# A helical minibinder against an acyl-CoA dehydrogenase family protein

The binder covers a largely helical surface on an acyl-CoA dehydrogenase family protein from Actinomycetes. Aliphatic and aromatic side chains lie among charged ones there, with a loop at one end. The binder has 64 residues, and both of its helices rest on this surface.

Target sequence: TLRRAHVALAAVQLGVTRGALAHATSYLSERRQFGRPLGTFQAVAHQLADCHIDIEAAGVTLWQAATRLDDADGADADPADHDPADLDRTALVAKWWATDAGQRVVHRVQHVHGGIGVDLDYPVHRHYLWGKEIAGTLGGPGADLDRLGAVLAATEVTAS

Starting binder sequence: SDSAEDNRRFRRRKERDLEGFAQEILNMARRTGDPEAVAEAEKIVEDMVRRQEKILDAVDEDNQ

In silico complex, binder last:
């Protein structure tokens, strides 16, 4: 289903994104020139922290979406308890966060490496290319927001 | 099985992940040899904890 496709893409995007952050963190933590002057440490550390938080937020929405889909598909599921609009919304939110966060993290990881003059000949650019391809699959963050808007508008019409 | 227990396990895992990442930030700061970098890293970690708690709290409210 489209919902399961959105959740699956979110999971793939998060895996790629975690890999990019882990490579950047490990690489930077071992370099002695990193962090000089203090402003360099501050800028890089803040960006890595923002990346971690973005990934965690996307992971929470993914867990929520996967859990709701599993509950709705369970043998004991009551269809009255699983509003289709809620399931659509949860899956779209998970895909939106994963797509948007993934693009930001990969861009930040590349920027941090370029800013300290490091050659990016290990798999960071591979993560970047995967991140852009995944973000475009089934539409990008703008298309995800348009779809969410359509779902909310349909819900308001039926509720009134 | 028990969705309240599943939620607590999920939350604990996220807290452990944050602790591990925070240690990496602190280690990076210590390797600079600059005590001001360590103080800055501690501030960043405190902010990360607050931000993650808000995210997890928001999920709990949505589930309720």
């Amino acid at each position: 289903t489209l919902r399961r496709a959105h959740v699956a893409l979110a999971a793939v995007q998060l895996g790629v994104t975690r890999g990019a952050l882990a490579h950047a963190t490990s690489y930077l933590s071992e370099r002695r020139q990193f962090g000089r002057p203090l402003g360099t440490f501050q800028a890089v550390a803040h960006q890595l922290a923002d990346c971690h938080i973005d990934i965690e937020a996307a992971g929470v929405t993914l867990w929520q979406a996967a859990t709701r889909l599993d509950d709705a598909d369970g043998a004991d599921a009551d269809p009255a308890d699983h509003d289709p609009a809620d399931l659509d919304r949860t899956a779209l939110v998970a895909k939106w966060w994963a797509t948007d966060a993934g693009q930001r993290v990969v861009h930040r990881v590349q920027h941090v490496h370029g800013g300290i003059g490091v050659d990016l000949d290990y798999p960071v650019h591979r993560h970047y290319l995967w991140g852009k391809e995944i973000a475009g699959t089934l539409g990008g963050p703008g298309a995800d927001l348009d779809r969410l808007g359509a779902v909310l508008a349909a819900t308001e019409v039926t509720a009134s | 099985s028990d969705s309240a227990e599943d939620n607590r396990r999920f939350r604990r895992r996220k807290e452990r992940d944050l602790e591990g990442f925070a240690q990496e930030i602190l280690n990076m700061a210590r390797r600079t040899g600059d005590p001001e970098a360590v103080a800055e890293a501690e501030k960043i970690v405190e902010d990360m904890v607050r931000r993650q708690e808000k995210i997890l709290d928001a999920v709990d409210e949505d589930n309720q």

All structures and outcomes here come from comparing computed models, and none is measured. Each trial alters the working design, meaning the best so far, and is judged against it.

## Trial 1: F21P+A37I

Binder Phe21, in the first helix, lies against target Leu21, Leu48, Ala49 and His52. Binder Ala37, in the second, touches target Phe41.

The variant is a poorer predicted binder and is set aside. It docks differently, with Pro21 on target Trp130 and Ile37 on target Arg4, Val7 and Ala8. Proline removes an aromatic ring and tends to disrupt helices, but the bulkier isoleucine may also contribute.

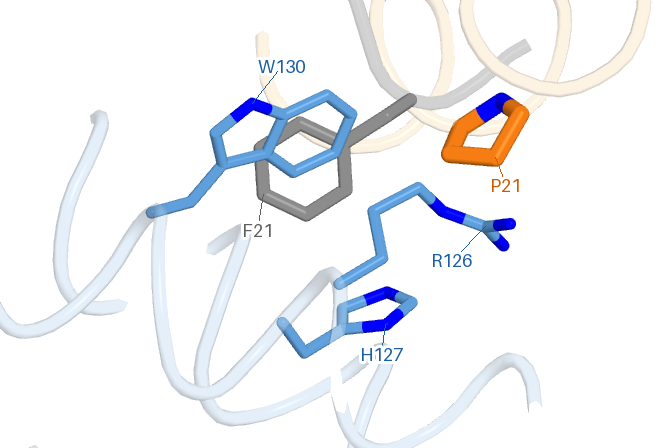
F21P near target Arg126, His127 and Trp130, with the binders superimposed, the old side chain gray, the new one orange and target residues blue. Throughout, dashed lines are the polar contacts of just the one model drawn; the text goes by what most predictions agree on, which may be fewer bonds.

## Trial 2: F10S+L56I

Binder Phe10, in the first helix, rests on target Val60 and Trp63, while binder Leu56, in the second, only grazes Val60.

The modelled interface deteriorates sharply, and neither swap is kept. No reliable binding arrangement emerges. Serine probably leaves the hydrophobic patch uncovered, although its effect cannot be separated from that of L56I.

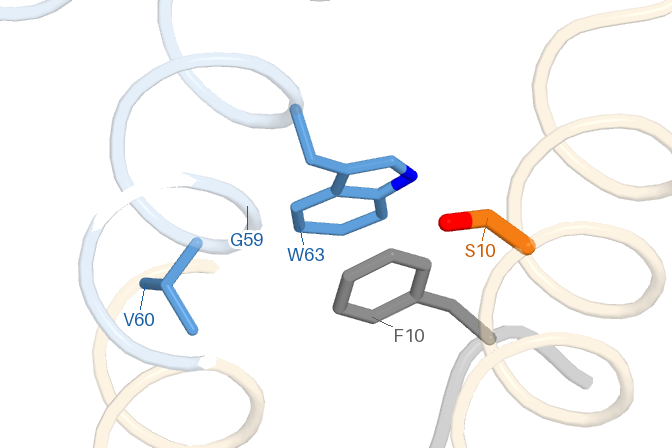
F10S with target Gly59, Val60 and Trp63.

## Trial 3: R51I

Binder Arg51, in the second helix, forms a salt bridge with target Asp50 and leans on target Ile53.

This single swap is far inferior by the score and is dropped. The model cannot place the binder with confidence. Arginine seems suited to this site because its long stem covers a nonpolar neighbour while its tip pairs with an acid, a combination isoleucine cannot offer.

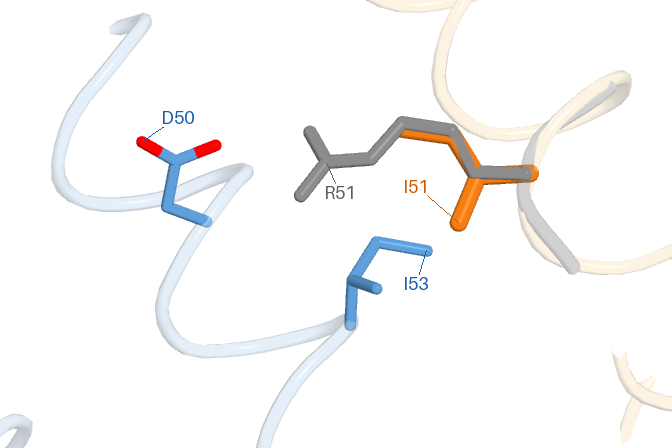
R51I beside target Asp50 and Ile53, overlaid on the earlier pose.

## Trial 4: S3K+N63Q

Binder Ser3, at the start of the first helix, has no steady target contact. Binder Asn63, at the end of the second, brushes target Trp63.

The modelled interface improves, and both swaps enter the working design. Lys3 reaches target Asp71 and forms a salt bridge, whereas Gln63 makes no lasting contact. The new charge pair is the likelier explanation, though neither swap is tested alone.

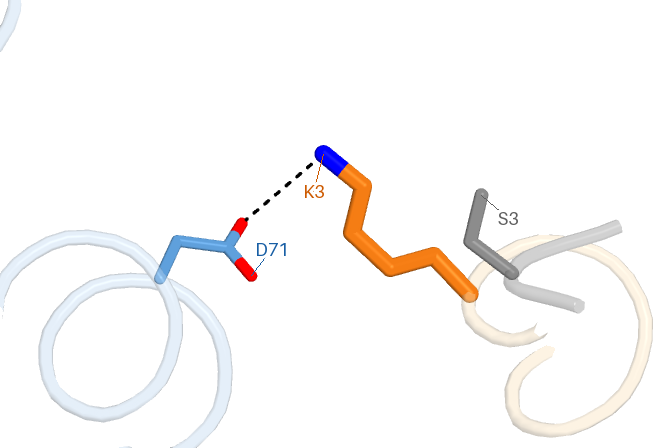
S3K with target Asp71.

## Trial 5: E24R+M28T

Both positions lie in the binder's first helix. Glu24 touches target Thr25, and Met28 nestles among target Ser29, Phe34 and Leu48.

The result is a much poorer predicted binder, so the working design stands. Its placement on the target is uncertain. Short, branched threonine may fail to fill methionine's space, and the charge reversal could add to the damage.

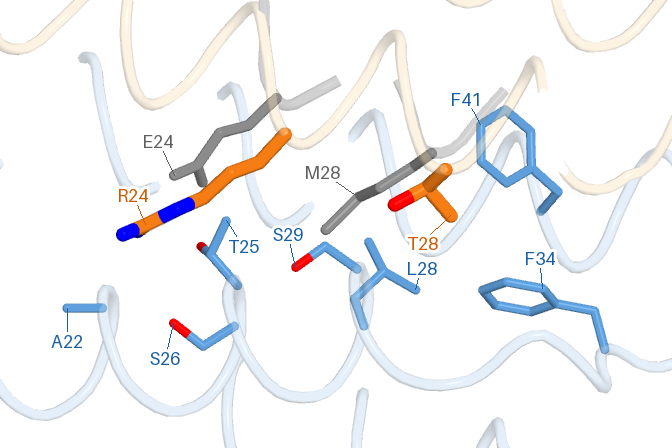
M28T and E24R among target Thr25, Leu28, Ser29, Phe34 and Phe41.

## Trial 6: F10L+A37V

Binder Phe10 covers target Val60 and Trp63, and binder Ala37 sits against target Phe41.

By the score, this pair is far inferior and is discarded. The model finds no dependable pose. Both replacements are hydrophobic, so shape may be the issue: leucine lacks a flat ring, and valine may crowd a site that fits alanine.

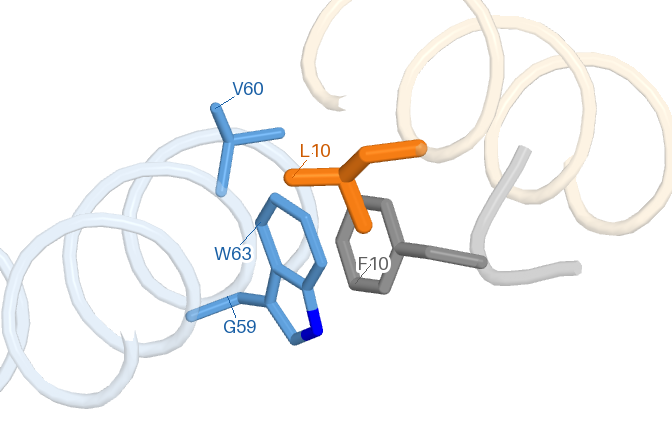
F10L with target Gly59, Val60 and Trp63.

## Trial 7: E40D+E46A

In the binder's second helix, Glu40 touches target Gln42 and hydrogen-bonds to target His46. Binder Glu46 has no regular partner on the target.

The modelled interface deteriorates greatly, and the swaps are rejected. Asp40 hardly reaches Gln42 and loses the His46 bond, while Ala46 remains out of contact. Binder Thr32 also leaves target Gly35, although binder Asp62 gains a hydrogen bond to target Gln64. Aspartate keeps the charge but is probably too short; an indirect effect of E46A remains possible.

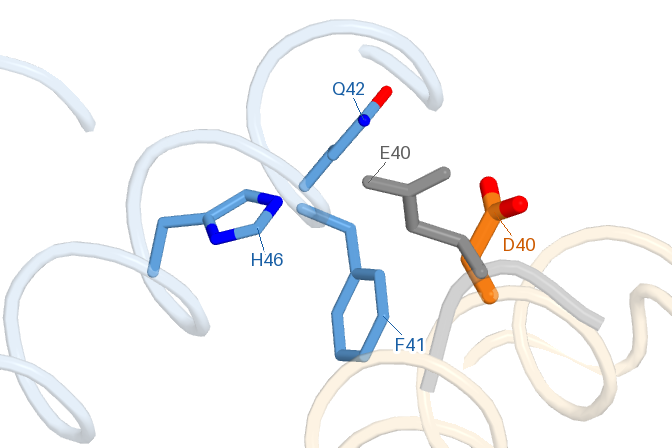
E40D with target Phe41, Gln42 and His46.

## Trial 8: D6R

Binder Asp6, early in the first helix, lies against target Trp63.

The variant is a better predicted binder and becomes the working design. Arg6 keeps the Trp63 contact, extends to target Thr67 and forms a salt bridge with target Asp71. Elsewhere, binder Asp62 gains a hydrogen bond to target Gln64 and a salt bridge with target Arg68, while binder Asn7 loses its hydrogen bond to Trp63. A long, positive side chain plausibly suits this acidic edge better than a short, negative one.

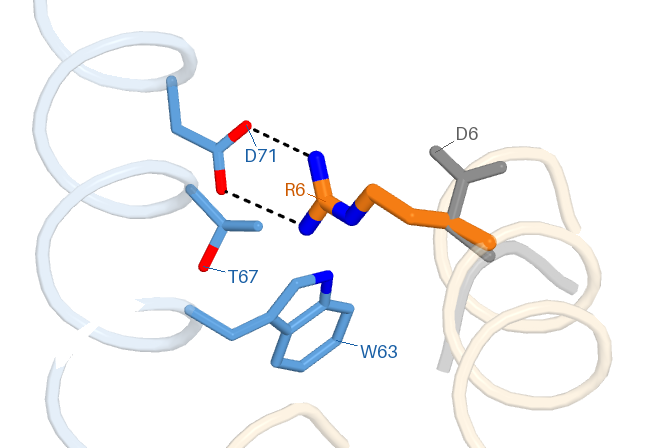
D6R with target Trp63, Thr67 and Asp71.

## Trial 9: F10W+Q52V

Binder Phe10 contacts target Val60 and Trp63. Binder Gln52, in the second helix, only skims target His52, Ile53 and Glu56.

The pair is superior by the score, and both swaps are carried forward. Trp10 covers the same partners with a larger ring system, and Val52 settles against Ile53 and Glu56. Binder Asn7 regains its bond to Trp63, and packing shifts around binder Ile25 and Met28. Fuller nonpolar coverage may explain the gain, but the credit cannot be divided.

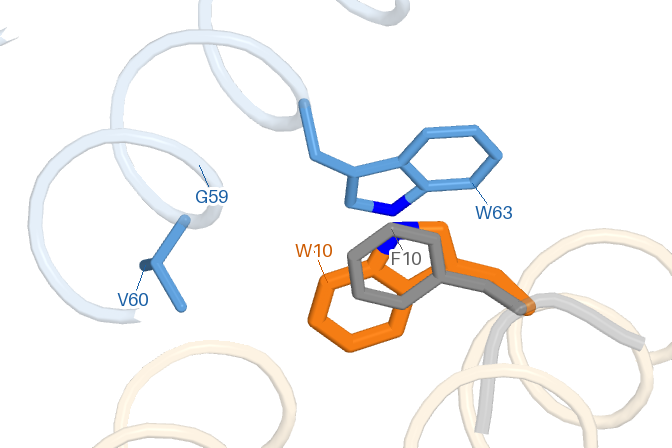
F10W with target Gly59, Val60 and Trp63.

## Trial 10: E40L+R51L

Binder Glu40 now hydrogen-bonds to target Gln42, and binder Arg51 pairs with target Asp50 while touching Ile53.

This is a far poorer predicted binder and is not retained. The pose changes, putting Leu40 on target Trp63 and Leu51 on target Glu56. The lost polar interactions may have helped hold the second helix in register, consistent with the R51I result.

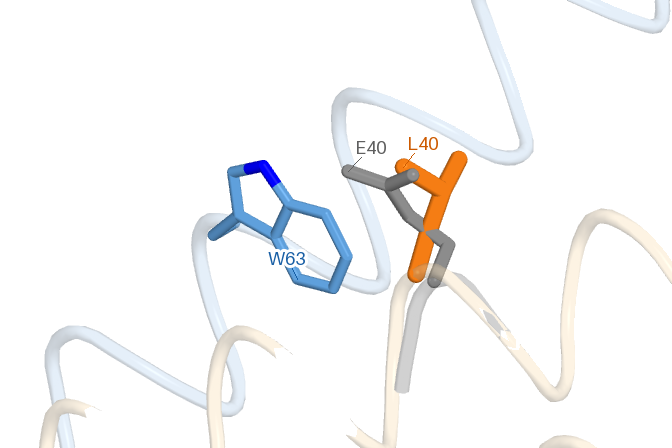
E40L near target Trp63, with the binders superimposed.

## Trial 11: R6T+V59I

Binder Arg6 spans target Trp63, Thr67 and Asp71. Binder Val59, late in the second helix, rests on target Val60 and Trp63.

The modelled interface deteriorates, leaving the working design unchanged. Thr6 touches only Trp63, and binder Arg51 loses its salt bridge with target Asp50. Ile59 adds contact with target Gln64, and binder Met28 and Thr32 gain packing, but the lost charge pairs apparently matter more.

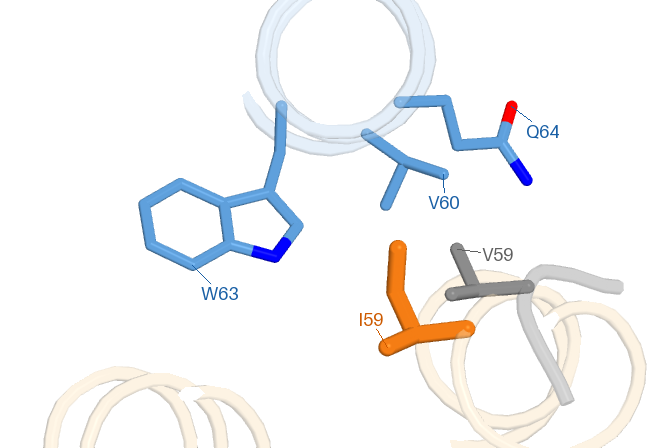
V59I with target Val60, Trp63 and Gln64.

## Trial 12: A29S

Binder Ala29, late in the first helix, touches target Phe41.

The score is essentially unchanged, and alanine stays. Ser29 keeps that contact, while binder Met28 and Thr32 also come to touch Phe41. Serine is probably small enough to fit without offering a real advantage.

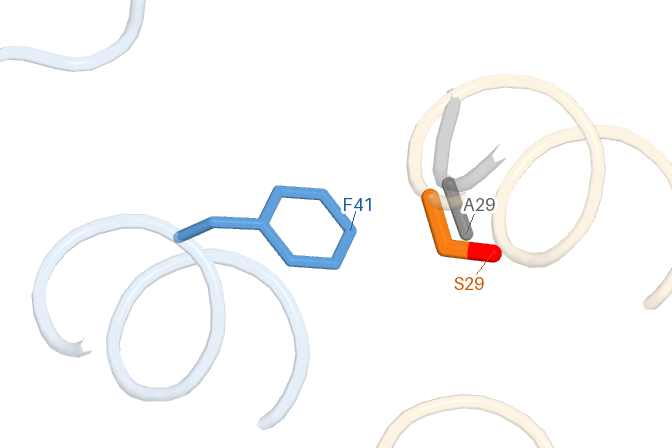
A29S with target Phe41.

## Trial 13: R6H

Binder Arg6 lies along target Trp63 and Thr67 and pairs with target Asp71.

The histidine variant is markedly inferior by the score and is set aside. His6 retains only Trp63, and binder Lys3 no longer packs against Asp71. Shorter and mostly uncharged at neutral pH, histidine seems unable to replace arginine's reach and charge.

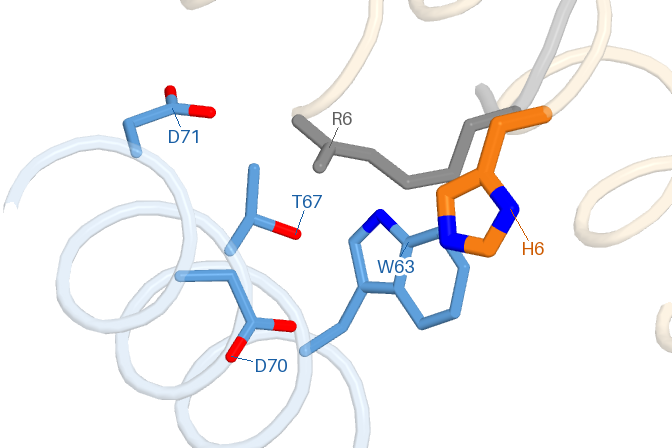
R6H with target Trp63, Thr67, Asp70 and Asp71.

## Trial 14: E24F+D62V

Binder Glu24 touches target Thr25. Binder Asp62, near the end of the second helix, forms a salt bridge with target Arg68.

The variant is a comparable predicted binder, so the working design remains. Phe24 spreads over target Thr25, Leu28 and Ser29, while Val62 has no consistent contact. Binder Met28 leaves Thr25 and Ser29 and gains target Phe41, suggesting that the new ring mostly redistributes packing.

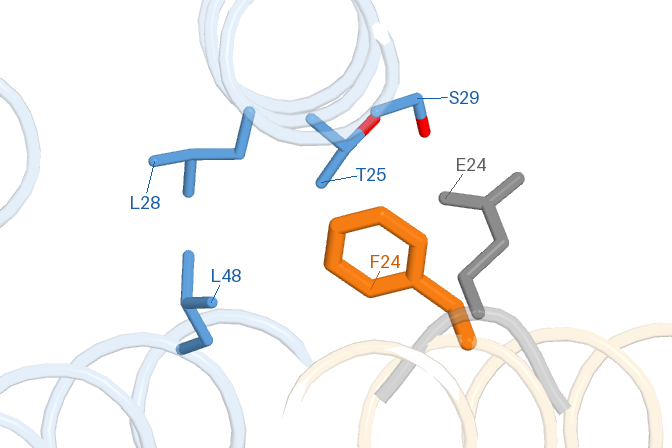
E24F with target Thr25, Leu28, Ser29 and Leu48.

## Trial 15: F21L+M48L

Binder Phe21 sits against target Leu21, Leu48 and His52. Binder Met48, in the second helix, lies across target Ala49, His52 and Ile53.

The modelled interface deteriorates severely, and both swaps are dropped. No trustworthy pose remains. Leucine may reproduce neither the breadth of phenylalanine nor the flexible reach of methionine, and either loss could be responsible.

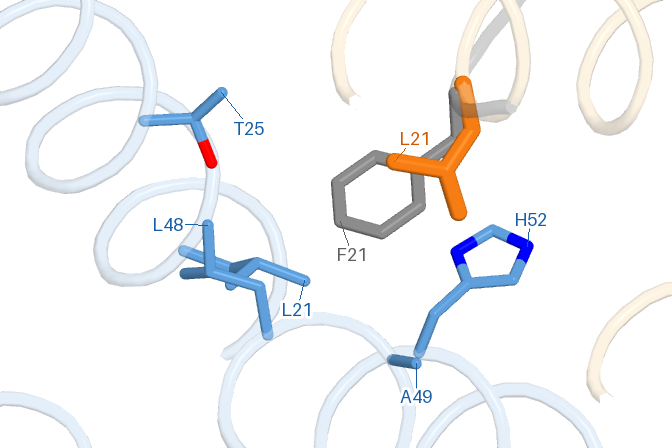
F21L among target Leu21, Thr25, Leu48, Ala49 and His52, overlaid on the earlier pose.

## Trial 16: R6E+E40R

Binder Arg6 contacts target Trp63, Thr67 and Asp71, and binder Glu40 hydrogen-bonds to target Gln42.

Reversing both charges gives a much poorer predicted binder, which is rejected. Glu6 keeps only Trp63, and Arg40 touches Gln42 without the hydrogen bond. Repulsion between Glu6 and target Asp70 and Asp71 is plausible, but both swaps remove a polar interaction.

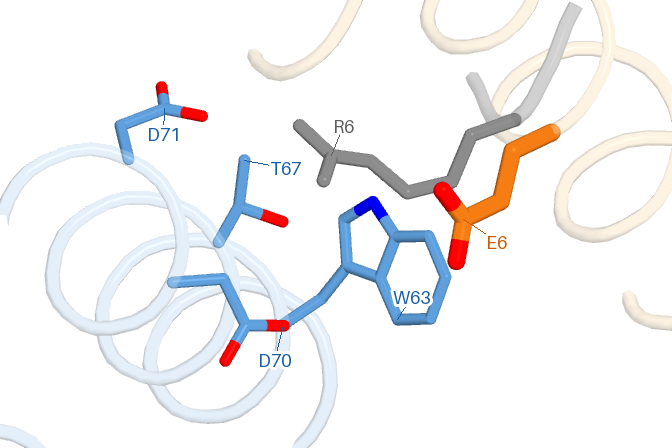
R6E with target Trp63, Thr67, Asp70 and Asp71.

## Trial 17: D62V

Binder Asp62 pairs with target Arg68.

The modelled interface holds level, and aspartate is retained. Val62 touches target Gln64, and binder Glu36 gains contact with target Leu38. The peripheral salt bridge appears dispensable, which suggests that E24F was also roughly neutral in trial 14.

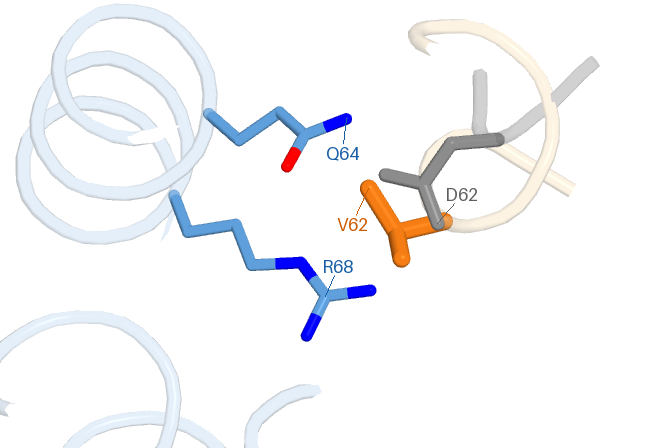
D62V with target Gln64 and Arg68.

## The final design

The best design comes from trial 9 and carries S3K+D6R+F10W+Q52V+N63Q. It is a far better predicted binder than the start, with a confidently modelled interface.

Final binder sequence: SDKAERNRRWRRRKERDLEGFAQEILNMARRTGDPEAVAEAEKIVEDMVRRVEKILDAVDEDQQ

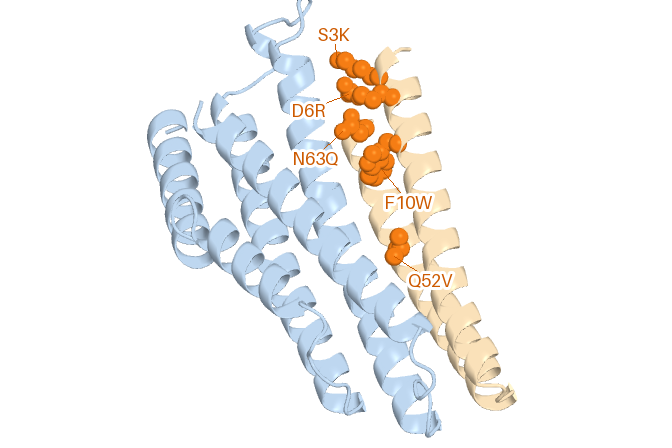
The final complex, with the target pale blue, the binder pale orange and side chains that differ from the start as orange spheres.

## What this target wants from a binder

The predictions favor long, positive side chains facing the target's acids. The clearest cases, each supported by single swaps, are binder Arg6 at target Asp71 and binder Arg51 at target Asp50. Binder Lys3 probably adds to the former.

Evidence for the nonpolar sites comes from paired swaps and is less certain. It favors a large aromatic at binder position 10 over target Val60 and Trp63, with binder Val52 on target Ile53. It also supports keeping binder Phe21, Met28 and Met48 around target Leu48 and His52, small binder Ala37 against target Phe41, and binder Glu40 within reach of target Gln42.

Binder positions 29 and 62, and probably 24, tolerate some change without predicted gain. The models argue against short or acidic residues at binder position 6, aliphatic replacements for Arg51, proline within the first helix, and smaller side chains in place of the binder's interface aromatics.